The target here is an acyl carrier protein from Streptomyces, a small helical protein that holds growing acyl chains during biosynthesis; the sequence may be one domain of a longer protein: MSDTTRSADLRDVMGQVLGVDASELADDFGPNQVATWTSLKHLELVVSLEEVYGVSLTQQDVRAMRSVAAVREILAGHGVTA
The binder is a nanobody, and this version is the first template: QVQLVESGGGLVQAGDSLRLSCAASGRTISDYNMAWFRQAPGKEREFVAAISRSFGLAYYADSVRGRFTISKDNAKNTVNLRMNSLKSEDTAIYYCAAVSGRIGFLNVDADNVDYWGQGTQVTVSS

The two are predicted to dock like this:
């Protein structure tokens, strides 16, 4: 296996925003599993994803961000493999 | 219109720790993604670490992950790099960099940096 390139694992990004270790962020992890995923943190996550991945998320995207898997799919729709 | 001045470099032994600081003036660092790059003799300038503009997310090159910590202090208008467990391959000139927030954080590289500091030398002897 090779670790030769810079990478940004989606779980690392979400963990930093939500204050949760990245290893605990299963694909079905969502706002109902942690108290720190508040409405304000949701908006912080949106801004952070836009800044990290260079995307512009729509209102529909923002409302659909209800799990790690959903975020990954939304980013894929913007051409980002996370 | 941003001036960046690095400090804290020096000669240390392998395994030592060192803290670099980057003082910014002219503009607040909250307007930029901030990064550290380094350049060893005869090599291209390479990415080390970055901290995002809005909420301070940190991102690291694989070669330094777990050993280096980037942070910022908006009140002092500074960006810091704490370097632990230093190795001889960490020997380089370290540069502070400011990058426009319009460029995706993962796309920061030497070609899209808006402002560079003058650099501070870190030398790690074995």
């Amino acid at each position: 296996m090779s670790d030769t390139t810079r990478s940004a694992d989606l779980r690392d990004v979400m963990g930093q925003v939500l204050g949760v270790d990245a290893s605990e962020l299963a694909d079905d992890f969502g706002p109902n599993q942690v108290a720190t995923w508040t409405s304000l943190k949701h908006l912080e996550l949106v801004v952070s994803l836009e800044e990290v991945y260079g995307v512009s998320l729509t209102q529909q995207d923002v409302r659909a961000m209800r799990s790690v898997a959903a975020v990954r799919e939304i980013l894929a729709g913007h051409g980002v493999t996370a | 219109q941003v001036q960046l001045v690095e400090s804290g470099g020096g000669l240390v032994q392998a395994g030592d720790s060192l803290r670099l600081s980057c003082a910014a003036s002219g503009r607040t660092i909250s307007d930029y993604n901030m990064a550290w790059f380094r350049q060893a003799p005869g090599k291209e300038r390479e990415f080390v670490a970055a901290i995002s503009r809005s909420f301070g997310l940190a991102y690291y090159a694989d070669s330094v992950r777990g050993r280096f910590t980037i942070s910022k202090d908006n009140a002092k208008n500074t960006v810091n790099l704490r370097m632990n467990s230093l190795k001889s391959e960490d020997t380089a000139i370290y540069y502070c960099a400011a990058v426009s927030g319009r460029i995706g954080f993962l796309n920061v590289d030497a070609d899209n940096v808006d402002y560079w500091g003058q650099g501070t030398q870190v030398t790690v002897s074995s």

Nothing here has been measured: the structures and the binding effects alike come out of computation. Residues are numbered straight along each chain, not by an antibody scheme.

The site on the target combines helix residues (D12, V13, Q16, V17, E44, V47, S48, E51, V52, Y53) with loop residues (R6, S7, A8, G54, V80). It has a greasy middle around V17, V47 and V52, an acid at E51 and a base at R6. In the starting model, the binder's CDR2 covers much of it. R53 forms a salt bridge with E51, S54 hydrogen-bonds to E51 through both backbone and side chain, F55 lies against E44 and V47, and L57 sits among V13, Q16, V17 and S48. The backbone of A58 bonds to Q16. In CDR3, F105 and L106 pair backbone to backbone with the target around V52, while the backbones of L106 and V108 reach R6. Framework F47 and CDR2 Y59 also rest against R6. Each trial below edits the current template, which changes only when an edit is carried forward.

Trial 1 is L106I, in CDR3. Our model suggests that L106I does not affect recognition of the target, so the template stays as it is. L106 touches A8, V52 and Y53 with its side chain, and its backbone bonds to R6 and V52. I106 keeps both backbone links and the contacts with A8 and Y53, losing only the side-chain contact with V52. The two side chains are equally greasy and equal in size, which probably explains the tie.

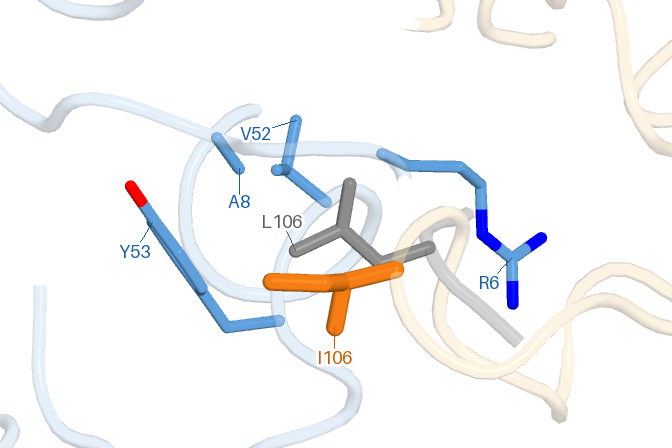
Close-up of L106I, with the old side chain in gray, the new one in orange and target residues R6, A8, V52 and Y53 in blue. Dashes in these pictures mark polar contacts in a single prediction; the text follows the consensus of the predictions, so the two can differ.

Trial 2 makes two edits in CDR2, R53Y and F55L. So here's the deal with the R53Y and F55L variant: it is predicted to bind the target worse, and the template stays. R53 pairs with E51, and F55 covers E44 and V47. The model finds no placement it can trust for either new side chain, so the new contacts can't be read. Tyrosine lacks arginine's positive charge, a likely handicap opposite E51, but the trial can't divide the loss between the two edits.

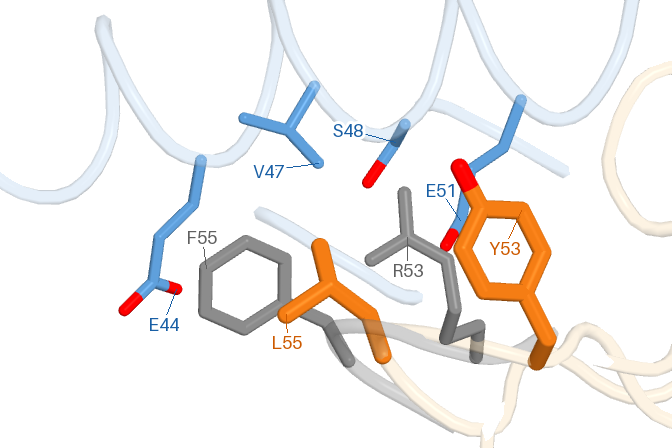
Close-up of R53Y and F55L near target residues E44, V47, S48 and E51.

Trial 3 is F105L, in CDR3. Binding with F105L is predicted to improve, and L105 joins the template. F105 pairs through its backbone with E51 and V52 and lays its ring on V52. L105 does all of this too, and the binder's L57 now also touches V52. Perhaps the smaller side chain leaves L57 more room there, though the contacts change so little that this is a tentative reading.

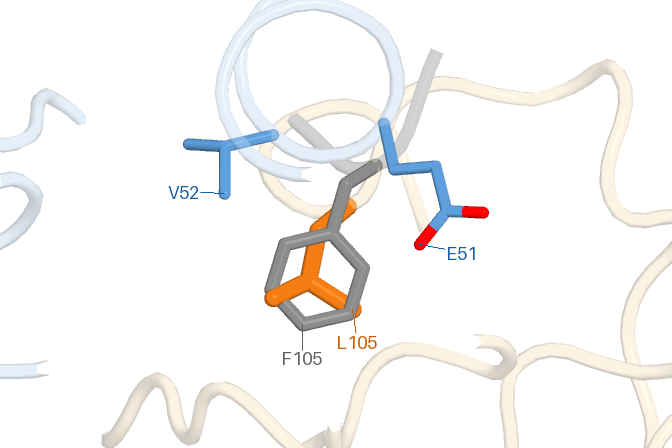
Close-up of F105L beside target residues E51 and V52.

Trial 4 is R53F, in CDR2. Entry for R53F; relative to the template, predicted binding deteriorates, and R53 stays. The salt bridge to E51 disappears, and F53 makes only marginal contact with that residue. S52 of the binder picks up a hydrogen bond to E51, while L57 loses V17. An uncharged ring probably can't replace a positive charge next to an acid.

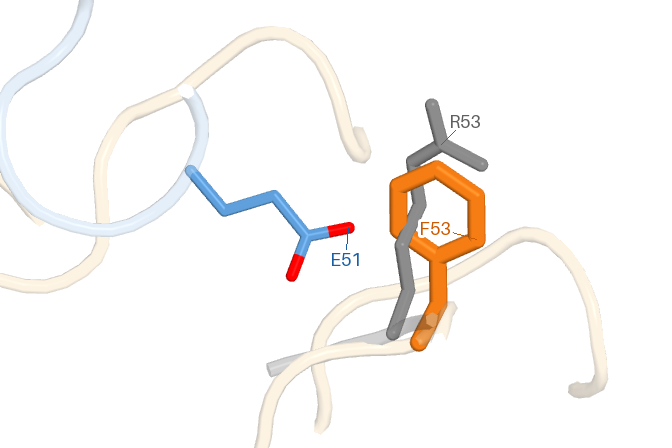
Close-up of R53F beside target residue E51.

Trial 5 is S54R, also in CDR2. After S54R, the binder is expected to show a loss in affinity relative to the template, so S54 stays. S54 bonds to E51 through backbone and side chain; R54 has neither bond and lies against V47 and E51 instead. S52 gains contact with E51, but neighboring R53 loses its salt bridge. The long side chain probably crowds a spot that suits a small one, and its extra positive charge brings no modelled salt bridge.

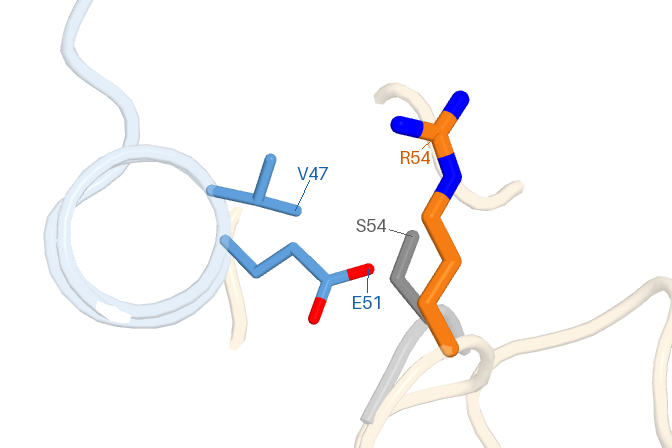
Close-up of S54R beside target residues V47 and E51.

Trial 6 is G104V, at a CDR3 position that only grazes E51, V52 and G54. Our model suggests that G104V hinders recognition of the target, and G104 stays. V104 gains a backbone pairing with V52, but the whole binder shifts. F47 lets go of R6, and L57 loses S48 and V52, while Y59 gains V52. Glycine has no side chain, so valine's added bulk is a plausible cause of the shift.

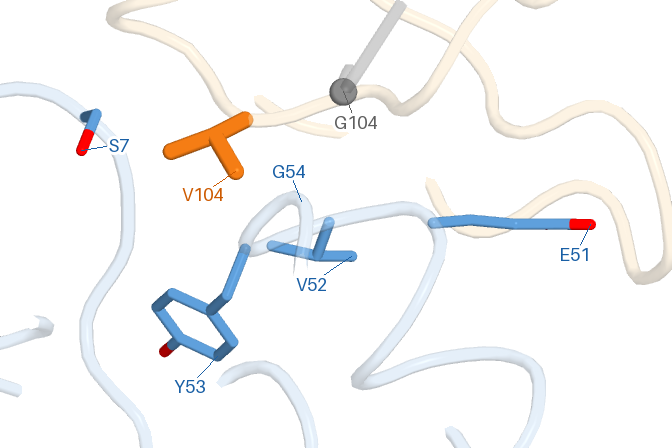
Close-up of G104V near target residues S7, E51, V52, Y53 and G54.

Trial 7 is S54Y, back in CDR2. So here's the deal with the S54Y variant: it is predicted to bind the target worse, and the template is unchanged. Y54 keeps the backbone bond to E51 and adds contact with V47 and E51, but the bond from the serine side chain is gone. R53 again loses its salt bridge, and L57 loses V17 and V52. As with arginine, the likely problem is size: the new contact comes at its neighbors' expense.

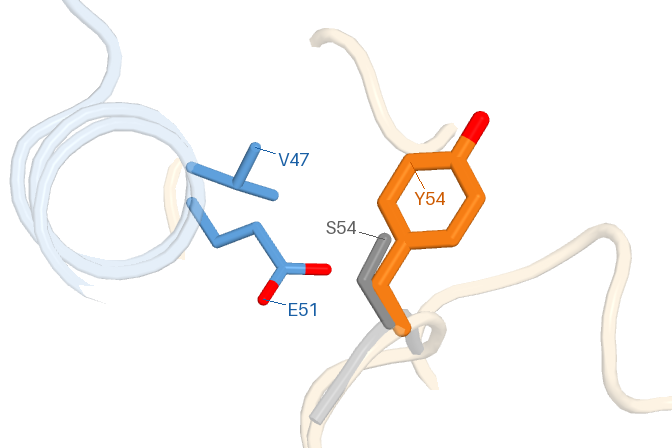
Close-up of S54Y beside target residues V47 and E51.

Trial 8 is L106G, in CDR3. Binding with L106G is predicted to worsen, and L106 stays. In the current template L106 touches S7, A8, V52 and Y53. G106 gives up all that packing and the backbone bond to R6, keeping only the backbone pairing with V52. Elsewhere, L57 loses V52 and the Y59 side chain loses its bond to the backbone of S7. Glycine offers no side chain and makes a chain more flexible, which may loosen this stretch.

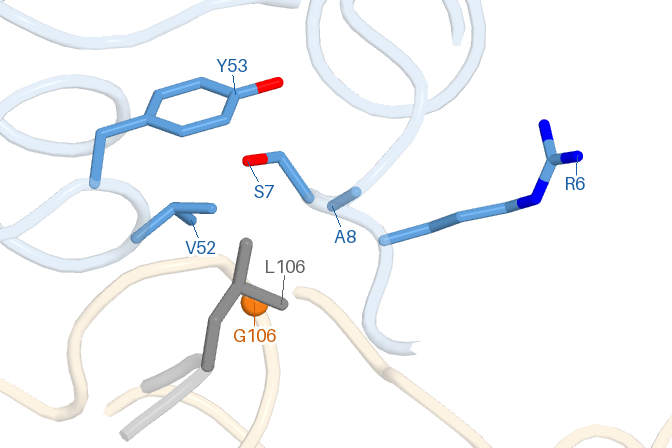
Close-up of L106G near target residues R6, S7, A8, V52 and Y53.

Trial 9 is L57I, in CDR2. Entry for L57I; relative to the template, predicted binding improves by a large margin, and I57 is carried forward. L57 touches V13, Q16, V17, S48 and V52; I57 keeps all of these but V13. The contact list therefore doesn't explain the gain. The two side chains are the same size and differ in where they branch, so a better fit in shape is possible but unproven.

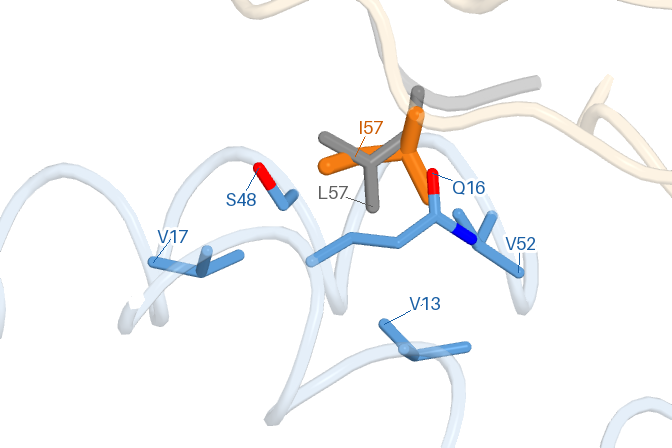
Close-up of L57I among target residues V13, Q16, V17, S48 and V52.

Trial 10 makes two edits in CDR3, L105D and N107K. After L105D and N107K, the binder is expected to show a loss in affinity relative to the template, which stays put. D105 loses both the backbone pairing and the contact with V52, and merely grazes Y53. N107 hardly touches R6 to begin with, and K107 finds no lasting partner. The binder shifts, and F47, Y59 and the L106 backbone all lose R6. A charged aspartate is probably a poor match for greasy V52, but the edits came together, so N107K may share the blame.

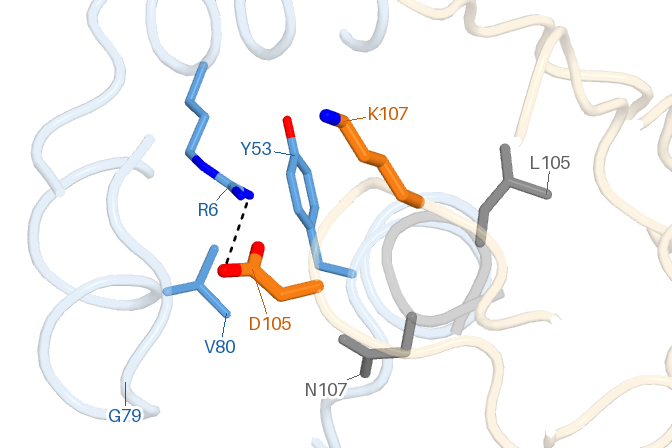
Close-up of L105D and N107K near target residues R6, Y53, G79 and V80, with the old binder laid onto the new pose.

Trial 11 makes two edits in CDR2, F55L and I57L. Our model suggests that F55L with I57L strongly hinders recognition of the target, so both stay out. L55 swaps E44 for S48 while holding V47, and its backbone bonds to E51. L57 keeps only S48. The R53 salt bridge and the A58 backbone bond to Q16 are lost as well. I57L undoes the edit from trial 9, which probably accounts for part of the drop; the share due to F55L remains unknown.

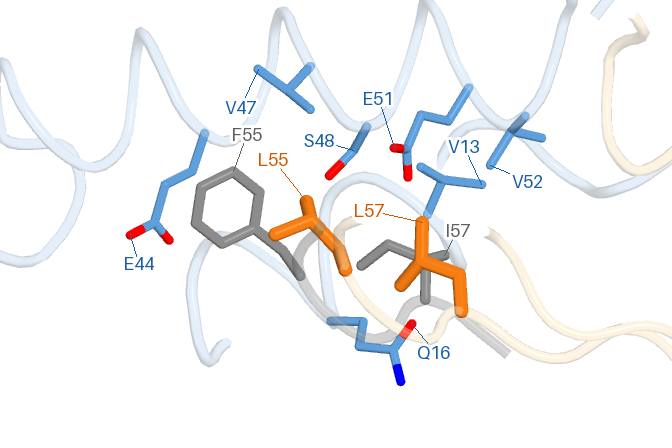
Close-up of F55L and I57L near target residues V13, Q16, E44, V47, S48, E51 and V52.

Trial 12 is L106A, in CDR3. So here's the deal with the L106A variant: it is predicted to bind the target about the same, and L106 stays. A106 drops the side-chain contacts with S7, A8, V52 and Y53 but keeps the backbone bonds to R6 and V52. Set beside L106G, which loses the R6 bond, this hints that the backbone links matter more here than greasy bulk.

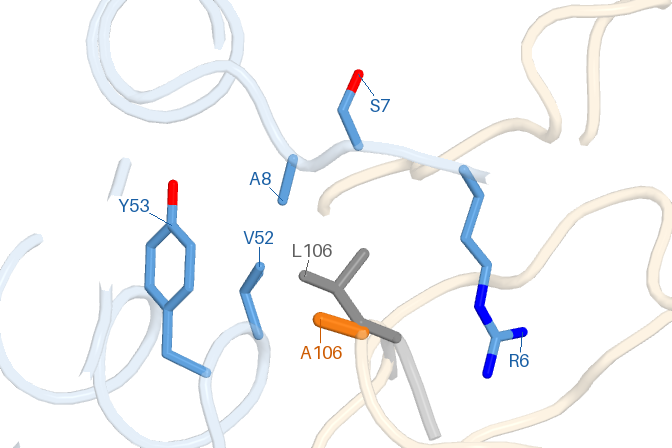
Close-up of L106A near target residues R6, S7, A8, V52 and Y53.

Trial 13 makes two edits, N33H in CDR1 and L106Q in CDR3. Binding with N33H and L106Q is predicted to improve, and both join the template. N33 has no lasting contact, whereas H33 rests against E51. Q106 keeps the backbone bonds to R6 and V52, stays on Y53, and adds a side-chain hydrogen bond to the backbone of A8. Glutamine's polar end can make a bond that leucine can't, which may help, but neither edit can claim the gain alone.

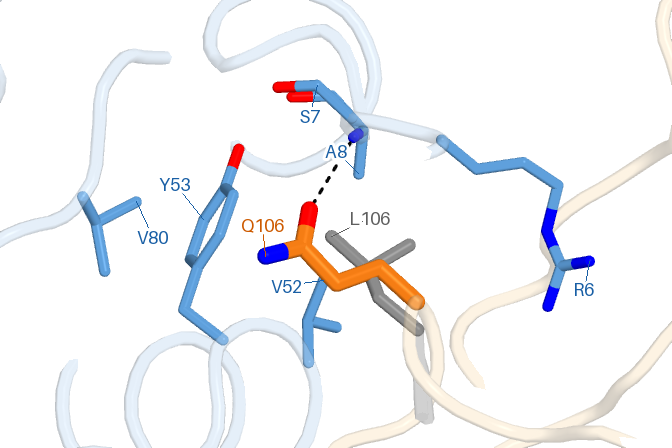
Close-up of L106Q, made together with N33H, near target residues R6, S7, A8, V52, Y53 and V80.

Trial 14 is S54T, in CDR2. Entry for S54T; relative to the template, predicted binding persists unchanged, and S54 stays. T54 keeps both the backbone and side-chain bonds to E51 and adds contact with V47. Threonine is still small and still carries a hydroxyl, which probably explains why it is tolerated.

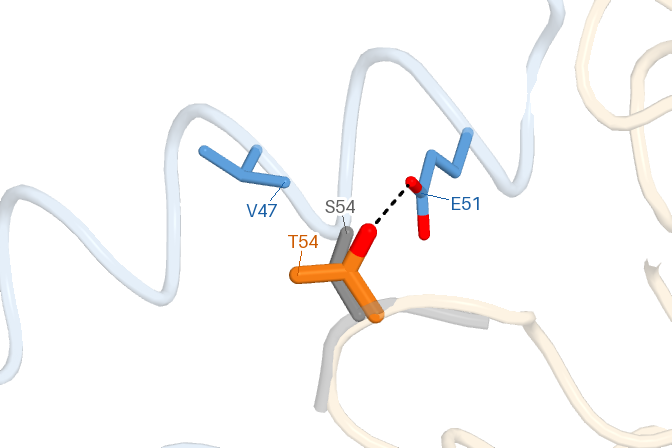
Close-up of S54T beside target residues V47 and E51.

Trial 15 is Q106R, in CDR3. After Q106R, the binder is expected to show a loss in affinity relative to the template, so Q106 stays. R106 keeps the backbone pairing with V52 and the contact with Y53, but loses the backbone bond to R6 and the side-chain bond to A8. Placing a second positive charge near R6 probably doesn't help.

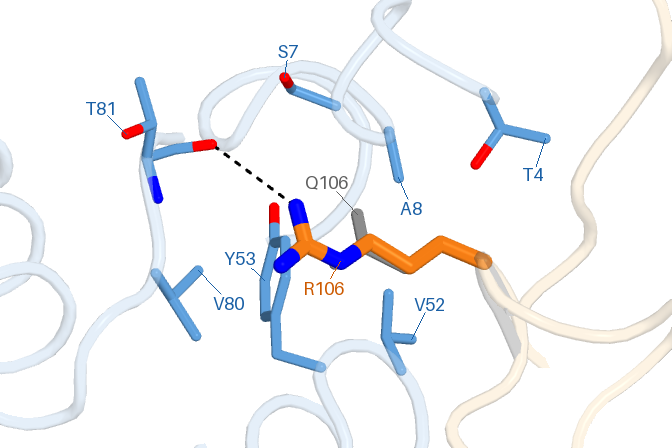
Close-up of Q106R near target residues T4, S7, A8, V52, Y53, V80 and T81.

Trial 16 is S54W, in CDR2. Our model suggests that S54W hinders recognition of the target, and S54 stays. W54 touches V47 and E51 and keeps the backbone bond to E51, but has lost the side-chain bond. The R53 salt bridge isn't reported lost this time, so the likelier reason is a bulky ring where a small hydroxyl does the job.

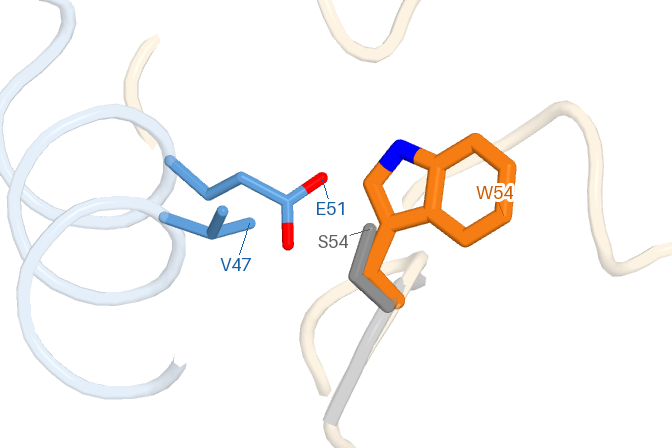
Close-up of S54W beside target residues V47 and E51.

Trial 17 is L105N, in CDR3. So here's the deal with the L105N variant: it is predicted to bind the target far worse, and L105 stays. N105 loses the backbone pairing with E51 and V52 and only skims S7, Y53, G79 and V80. F47, Y59 and the Q106 backbone all lose R6. New links appear, including a salt bridge from R65 to D12 and a bond from R102 to the backbone of G54, but they don't make up for it. Asparagine's polar side chain is probably a poor match for V52.

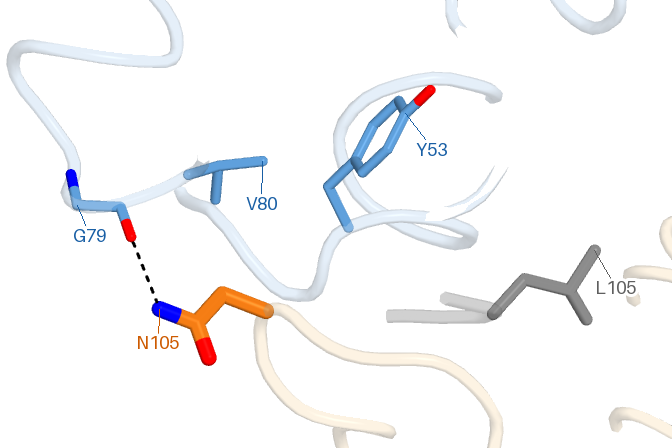
Close-up of L105N near target residues Y53, G79 and V80, with the old binder laid onto the new pose.

The best design overall is the template from trial 13, which carries N33H, L57I, F105L and L106Q and is predicted to bind far better than the start: QVQLVESGGGLVQAGDSLRLSCAASGRTISDYHMAWFRQAPGKEREFVAAISRSFGIAYYADSVRGRFTISKDNAKNTVNLRMNSLKSEDTAIYYCAAVSGRIGLQNVDADNVDYWGQGTQVTVSS

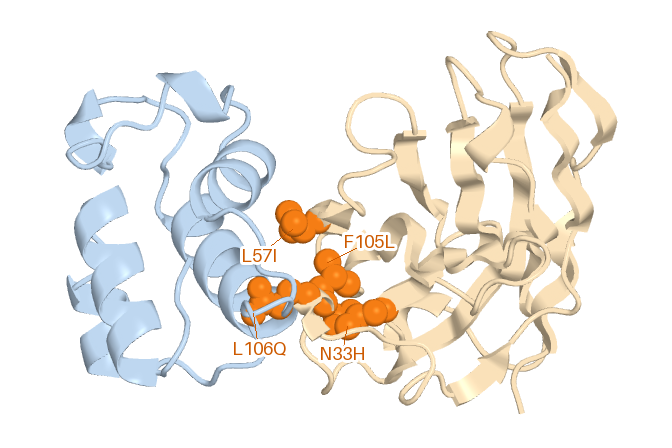
The whole complex, with the target in pale blue, the binder in pale orange and the side chains that differ from the start as orange spheres.

Taken together, the predictions favor a binder that answers E51 with charge and small polar groups, and the greasy patch around V52 with compact aliphatic side chains. Position 53 wants arginine for its salt bridge; phenylalanine alone costs binding. Position 54 wants a small hydroxyl, serine or threonine, and loses out with arginine, tyrosine or tryptophan. Position 57 favors isoleucine over leucine, for reasons the contacts don't show. Position 105 wants leucine: phenylalanine is weaker, asparagine is much worse, and aspartate also failed, though alongside N107K. Position 106 is more forgiving. Leucine, isoleucine and alanine come out level, and glutamine did well in company with N33H, but glycine and arginine both lose the backbone bond to R6 and are best avoided. G104 is best left as glycine, given how valine fared. F55 looks worth keeping, though leucine was only tried there alongside other edits. F47, Y59, A58 and V108 also touch the target, but no edit tested them, so their importance is only inferred from the model.